Researcher: The target is the sulfurtransferase complex subunit TusD from Pseudoalteromonadaceae: MRYLIMLHGKAWSEQSVLSACQFSEAAIAQGHIIDAIFLYQDGVTNALPNLEISSDELNGQSELLKLHKAFGVPLWLCVTAGVKRGIHETHVEHGFKIAGLAEFAERCSIVDKVIQFK

The starting design is a 70-residue minibinder: NLLRKGGKLGEPKIKSKIKITGGDIDLEVTLEFPSGEIVEVEMDVTDKDPENAEEDAQTIIDLLAAGYAN

Here is the predicted structure of the unmutated complex.
């Protein structure tokens, strides 16, 4: 199957981002495709540059970037959710791309399932 | 004691529910971790054949569980 993942969880201290990465790795290992991970609402904070997350906390950005580098999974953040949180094109960590809801809707019509992690 | 044995945060309890509303079939999965943290996973599994919807739901539940198996 081809899965599109929608992530609401923020970059720090949230299990949902790690669970989405673990699901993605398991899916790829079984021959499924992760079309993209789309960061929505507070999930856009995963794309912030210069995050300082202490080593005793869950680090969602680090896990997302490992997944992206290992398997080429696209990492997108919602432009509207980003702007509402003060995140503009100059505030995006390398490896993440800004996308609109029209682009997201287009991918939704192509994939087999859209899975939300909250 | 150190909690970094394998880097795991513990194995979650996995609960699932199928909701049918009008023509839509939705899968809702809850991952409850030993810490008390809850992850909610939601997806539309609507299919004209209910057996396909059930198979797709089970595939997703199995994949959610696979990262935590010993």
């Amino acid at each position: 199957m081809r899965y599109l993942i929608m992530l609401h969880g923020k970059a720090w201290s949230e299990q949902s981002v790690l669970s989405a990465c673990q699901f993605s790795e398991a899916a790829i290992a079984q021959g499924h495709i992760i079309d993209a991970i789309f960061l929505y609402q507070d999930g856009v904070t995963n794309a912030l540059p210069n995050l300082e997350i202490s080593s005793d906390e869950l680090n969602g950005q680090s896990e997302l970037l490992k997944l992206h580098k290992a398997f080429g999974v696209p990492l997108w953040l919602c432009v509207t959710a980003g702007v509402k949180r003060g995140i503009h094109e100059t505030h995006v960590e390398h490896g993440f791309k800004i996308a609109g809801l029209a682009e997201f809707a287009e991918r939704c019509s192509i994939v087999d399932k859209v899975i939300q992690f909250k | 004691n150190l909690l970094r044995k394998g880097g795991k945060l513990g194995e979650p309890k996995i609960k699932s529910k199928i909701k049918i509303t009008g023509g839509d079939i939705d899968l809702e999965v809850t991952l409850e971790f030993p810490s008390g943290e809850i992850v909610e996973v939601e997806m539309d599994v609507t299919d004209k054949d209910p057996e396909n919807a059930e198979e797709d739901a089970q595939t997703i539940i199995d994949l959610l569980a696979a990262g935590y198996a010993n």

Where do they meet?

Modeller: The target offers a strand, K113 to F117, followed by K118, and a helical face running from Q15 to Q30. The binder's third strand pairs with the target's strand, while its helix lays I60, L63 and L64 against a patch that includes target Y3, F23, I115 and F117. All structures and binding effects here, however plausible, are computed rather than measured.

Researcher: Does F33→D + V39→S strengthen the binder's hold on the target?

Modeller: Yes, predicted binding strengthens. Both strand residues originally rest against target Q15; D33 loses that contact and S39 only grazes it. The pose shifts, and the strand pairing slides by two residues: binder E42 leaves target Q116 and replaces binder E40 opposite target K118. The new register may explain the gain. This variant becomes the reference, the design that further swaps build on and are compared with.

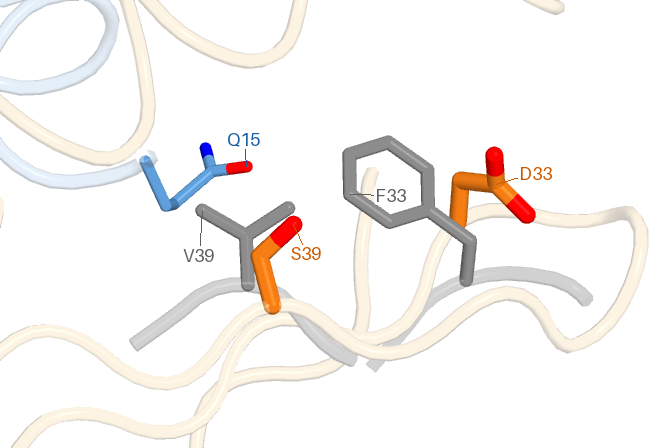
F33→D + V39→S near target Q15, with the old binder laid onto the new pose, old side chains gray, new ones orange and target residues blue. Each close-up shows one of several predicted models, with close polar atoms joined by dashes; the discussion ignores those that don't recur across predictions.

Researcher: For S39→V + D44→E + D56→N, which way does binding move?

Modeller: Upward: predicted binding improves. The restored V39 packs against target Q15. E44 keeps the backbone bond to target Q116 and the salt bridge to K118, while N56, in the helix, touches target K113 without the former salt bridge. Binder L2 also gains contact with target L18, and binder L3 with target D56 and E57. No single swap can take the credit, and all three enter the new reference.

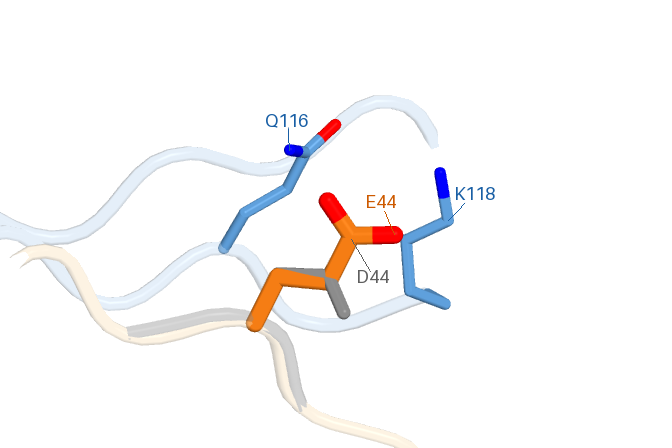
D44→E beside target Q116 and K118.

Researcher: Does T59→N + L63→I improve affinity?

Modeller: No, predicted affinity drops. Binder L63 reaches from the helix to target Y3, F23, A26, A27, Q30 and H32. Isoleucine, which branches closer to the backbone, misses Q30 and H32. Position 59 also loses its light touch on target Y3, so either swap could matter.

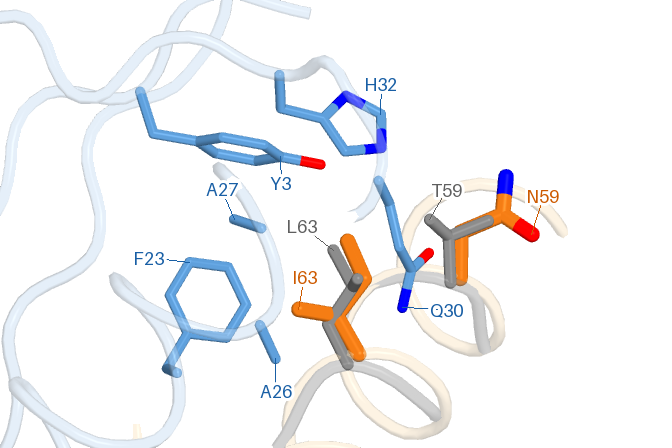
T59→N + L63→I with target Y3, F23, Q30 and H32.

Researcher: Does L2→R + V41→I + L63→I improve complementarity at the interface?

Modeller: No, modelled binding worsens. The charged R2 gives up leucine's hydrophobic contact with target L18, and I63 loses target Q30. On the strand, I41 meets target S19 and F117 just as valine does.

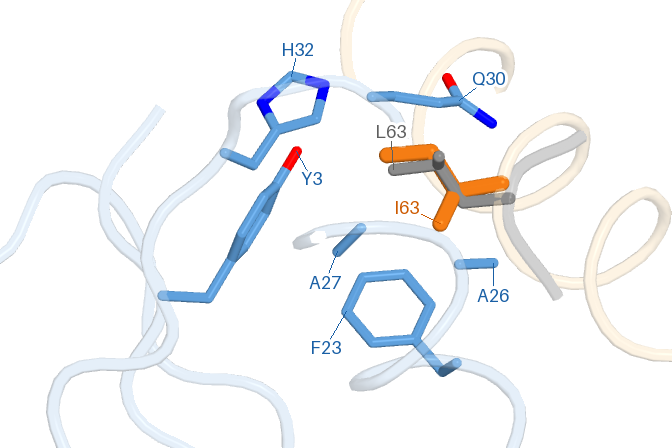
L63→I among target Y3, F23, Q30 and H32.

Researcher: Rate D33→F + L63→I as positive, negative or null for affinity.

Modeller: Null, most likely, by prediction, so the reference stays. Neither residue at binder position 33 makes a lasting target contact, while I63 loses target Y3 and Q30. The contacts don't explain why this pair holds level.

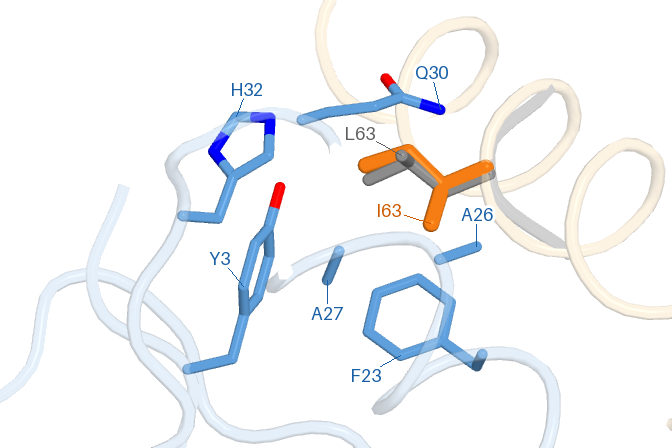
L63→I facing target Y3, F23, A26 and Q30.

Researcher: Does K8→Y + V39→S + L63→Q strengthen the hold?

Modeller: No, predicted binding gets much weaker. Y8 loses the loop lysine's hydrogen bond to target Q22. S39 hydrogen-bonds to target Q15, and Q63 to target Y3 and H32, but Q63 packs less widely than leucine. New polar bonds may be poor compensation for hydrophobic packing in that pocket.

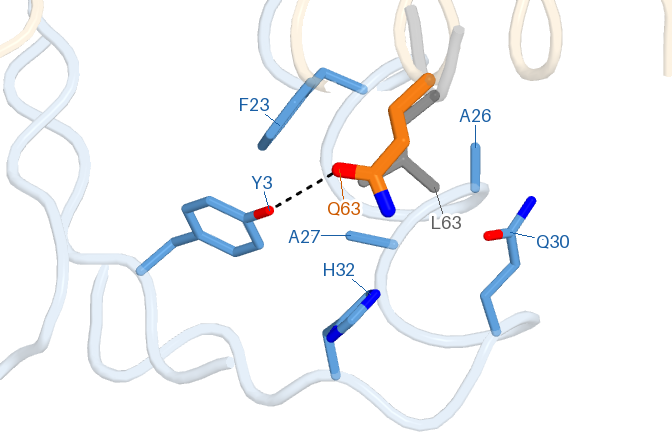
L63→Q with target Y3, F23, A27 and H32.

Researcher: Which direction does binding take with S16→V + G23→A + L63→I?

Modeller: Downward, in the prediction. Binder positions 16 and 23 make no consistent target contact before or after, and I63 again loses target Q30. That casts suspicion on isoleucine, though the other swaps could affect the binder's fold.

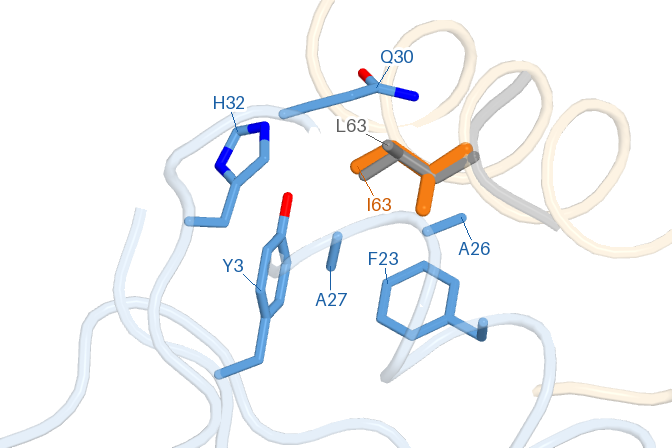
L63→I beside target F23, A27 and Q30.

Researcher: Is affinity better with V41→I + L63→I + A66→T?

Modeller: No, it is expected to drop. I41 keeps valine's partners, and T66, like alanine, only brushes target A26 and Q30. The extra bulk finds nothing new, while I63 lets go of target Y3 and Q30.

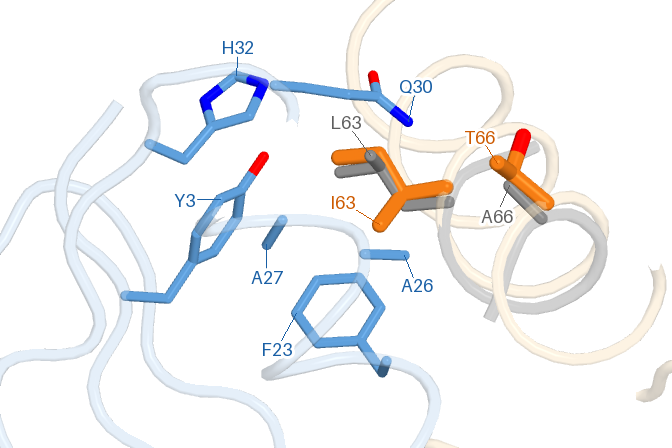
L63→I + A66→T near target Y3, A26 and Q30.

Researcher: Does D24→E + V41→I + L63→I make a better fit?

Modeller: No, computed binding worsens. Position 24, on the binder's second strand, has no stable target contact with either acid. I41 retains target S19 and F117, and I63 again falls short of target Q30.

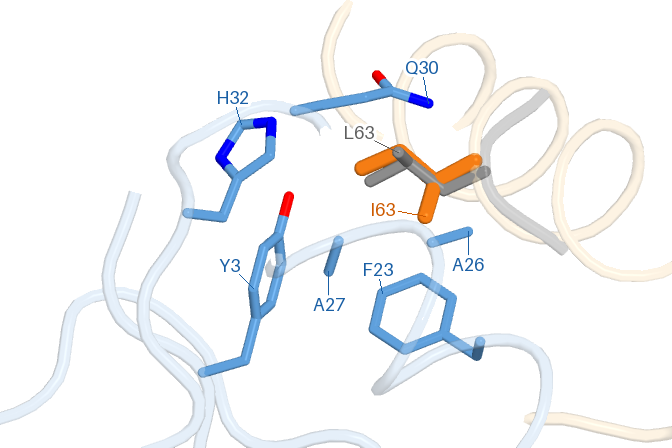
L63→I against target Y3, F23 and Q30.

Researcher: Is V41→I + L63→I alone positive, negative or null?

Modeller: Negative, most likely, for predicted affinity. I41 keeps the same partners and I63 loses target Q30. This pair suffices for a decline without a third swap, though neither member is isolated.

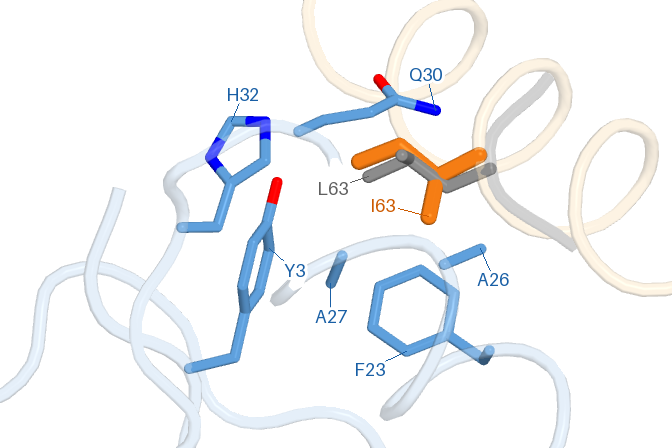
L63→I with target A26, A27, Q30 and H32.

Researcher: Does E40→L + K48→F + L63→P tighten the hold?

Modeller: No, predicted binding is far weaker, and no reliable pose emerges. In the reference, E40 only skims target Q15, but K48 hydrogen-bonds from a loop to the backbone of target C108, S109 and V111. A phenylalanine side chain cannot do that, and proline probably distorts the helix where L63 fills its pocket.

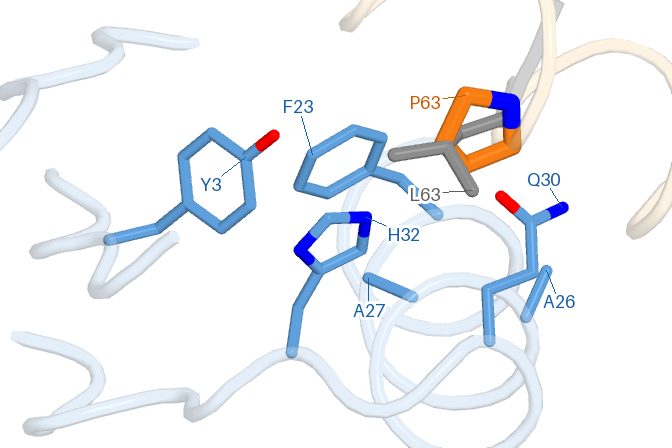
L63→P with target Y3, F23, Q30 and H32.

Researcher: For V39→K + L63→I, which way does binding go?

Modeller: Downward: modelled binding deteriorates. K39 still lies against target Q15, while I63 loses target Q30. The recurring loss suggests that leucine's shape suits this pocket better.

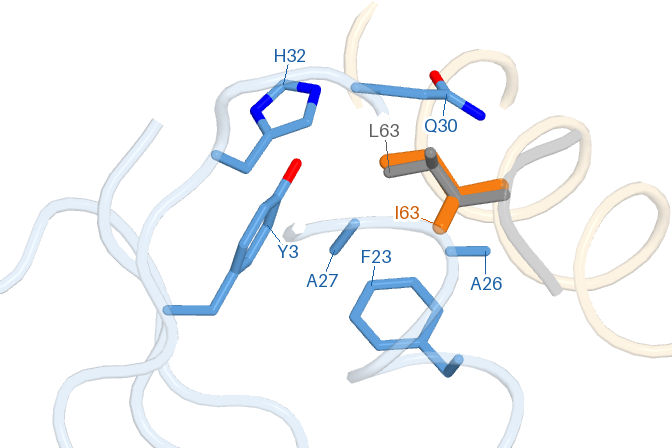
L63→I near target F23, Q30 and H32.

Researcher: Does K48→G + L64→Q raise affinity?

Modeller: No, predicted affinity falls. G48 keeps the backbone pairing with target D112 but has no side chain to bond to target C108, S109 and V111. Q64 trades leucine's packing against target S19 and F23 for a hydrogen bond to the S19 backbone. Either loss could be responsible.

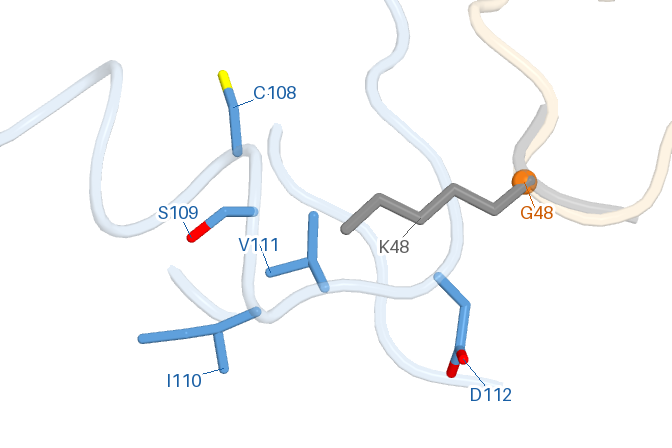
K48→G beside target C108 through D112.

Researcher: Does N56→M + L64→P improve complementarity?

Modeller: No, computed binding is much worse, and the binder cannot be placed with confidence. In the reference, N56 touches target K113, and L64 target S19 and F23. Proline lacks the backbone hydrogen that helical bonding needs, so a disrupted helix is a plausible cause.

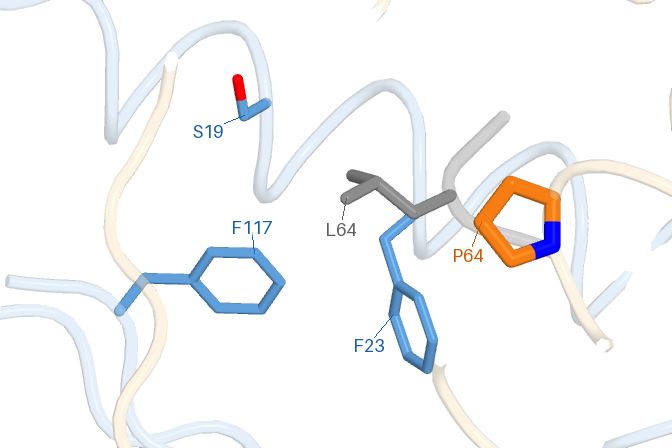
L64→P with target S19, F23 and F117.

Researcher: How does V39→Q + G67→A rate for affinity?

Modeller: Strongly negative, by prediction. Q39 replaces packing against target Q15 with a hydrogen bond. G67, in the helix, lies just within reach of target Q22 and A26, and alanine presses against Q22. Even a methyl group may crowd the two helices, though the strand swap could contribute.

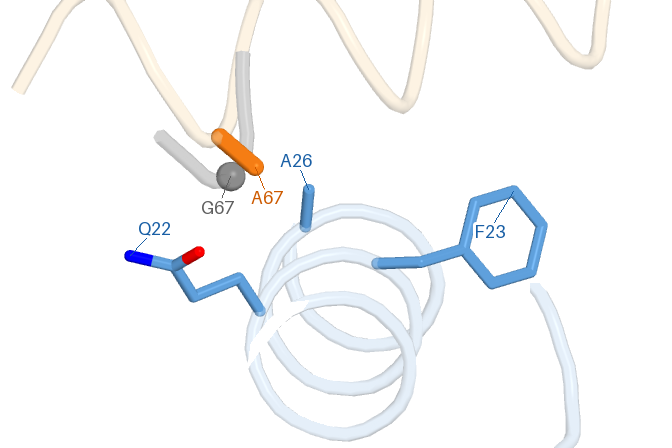
G67→A facing target Q22, F23 and A26.

Researcher: Does V41→Q + E44→N strengthen binding?

Modeller: No, predicted binding stays roughly where it is, and the reference is kept. Q41 retains valine's packing, reaches target S16, and hydrogen-bonds to target S19 and the K118 backbone. N44 keeps the pairing with target Q116 but loses the salt bridge to K118. Gains and losses may cancel.

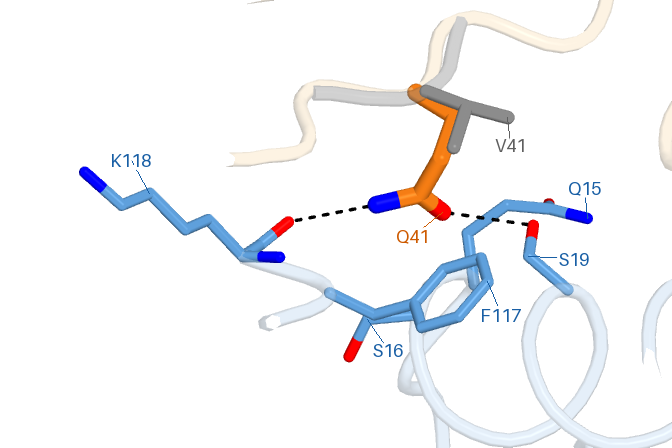
V41→Q among target S16, S19, F117 and K118.

Researcher: In which direction does N56→D + A66→E move binding?

Modeller: Downward, as modelled. Binder D56 regains its salt bridge to target K113, and E66 packs against target A26 and Q30, hydrogen-bonding to the latter. These gains don't explain the decline. Binder L2 and L3 lose their contacts, but they also do so in the previous variant, which holds level.

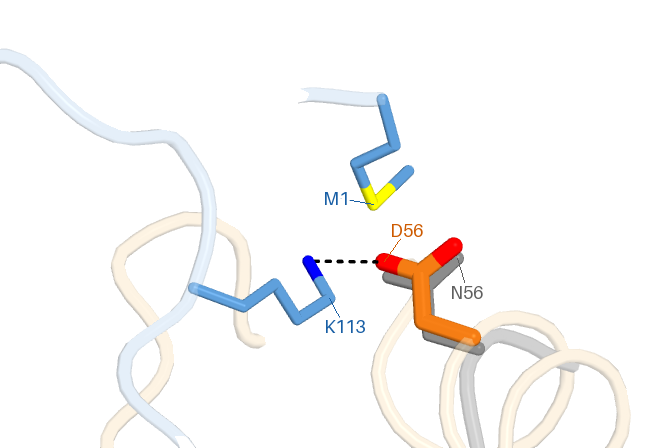
N56→D beside target M1 and K113.

Researcher: Does L3→R + E40→H + G67→T improve affinity?

Modeller: No, predicted affinity drops sharply. Despite its positive charge, R3 loses leucine's contacts with target D56 and E57, and H40 remains marginal at target Q15. T67 sits against target Q22, while binder L63 loses target A26. That again suggests crowding at position 67.

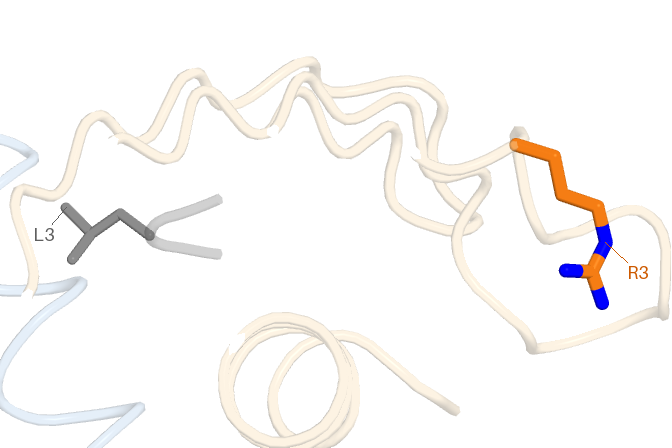
L3→R, with the old binder laid onto the new pose and no target residue close enough to draw.

Researcher: Does V39→T + V45→E + L64→Q improve the fit?

Modeller: No, modelled binding worsens greatly, leaving no trustworthy pose. In the reference, V39 meets target Q15, V45 target I115, and L64 target S19 and F23. All three binder positions become more polar, and a charge beside the hydrophobic target I115 may be especially costly.

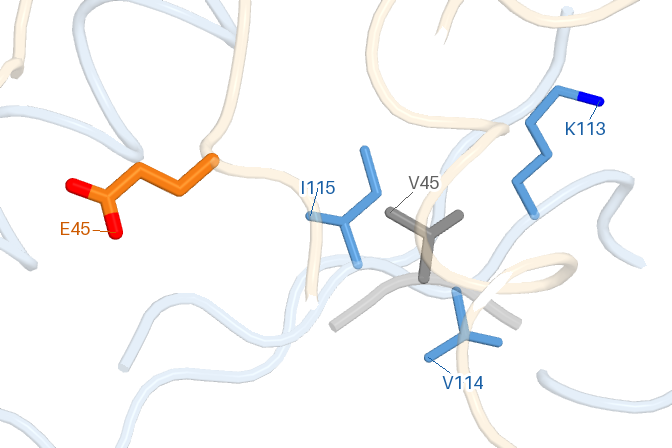
V45→E near target K113, V114 and I115, with the variant laid onto the reference pose.

Researcher: Which design is best overall?

Modeller: The second variant, predicted to bind far better than the start, with a confidently modelled interface. It carries F33→D + D44→E + D56→N, with position 39 back to valine: NLLRKGGKLGEPKIKSKIKITGGDIDLEVTLEDPSGEIVEVEMEVTDKDPENAEENAQTIIDLLAAGYAN

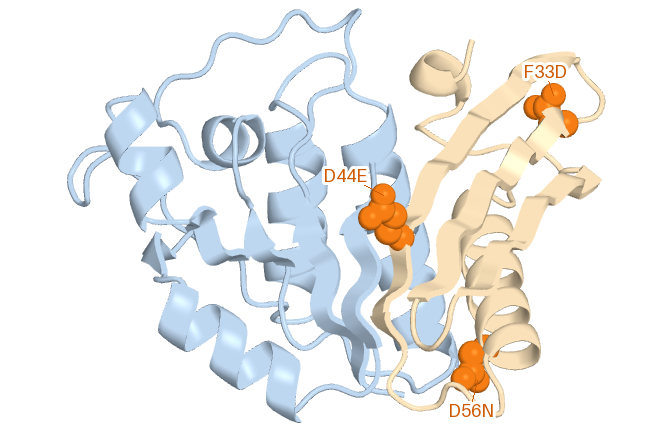
The whole final complex, with the target pale blue, the binder pale orange and side chains that differ from the start as orange spheres.

Researcher: What does this target want from a binder?

Modeller: The predictions favor a paired strand beside a hydrophobic helix face. Binder E42, E44 and T46 pair through their backbones with target K118, Q116 and V114, while nonpolar V41, M43 and V45 cover target F117 and I115. Glutamine is tolerated at 41, at least alongside E44→N. The binder's acidic E44 and D47 meet target K118 and K113, and its long K48 donates hydrogen bonds to the target backbone around S109.

On the binder's helix, they favor hydrophobic I60, L63 and L64 around target F23, a tiny glycine at 67, and Y68 hydrogen-bonding to target S19. They disfavor proline in that helix, polar replacements at 45, 63 or 64, added bulk at 67 and, usually, isoleucine at 63. These preferences are inferred from combined swaps, and an extra hydrogen bond or salt bridge does not by itself ensure better predicted binding.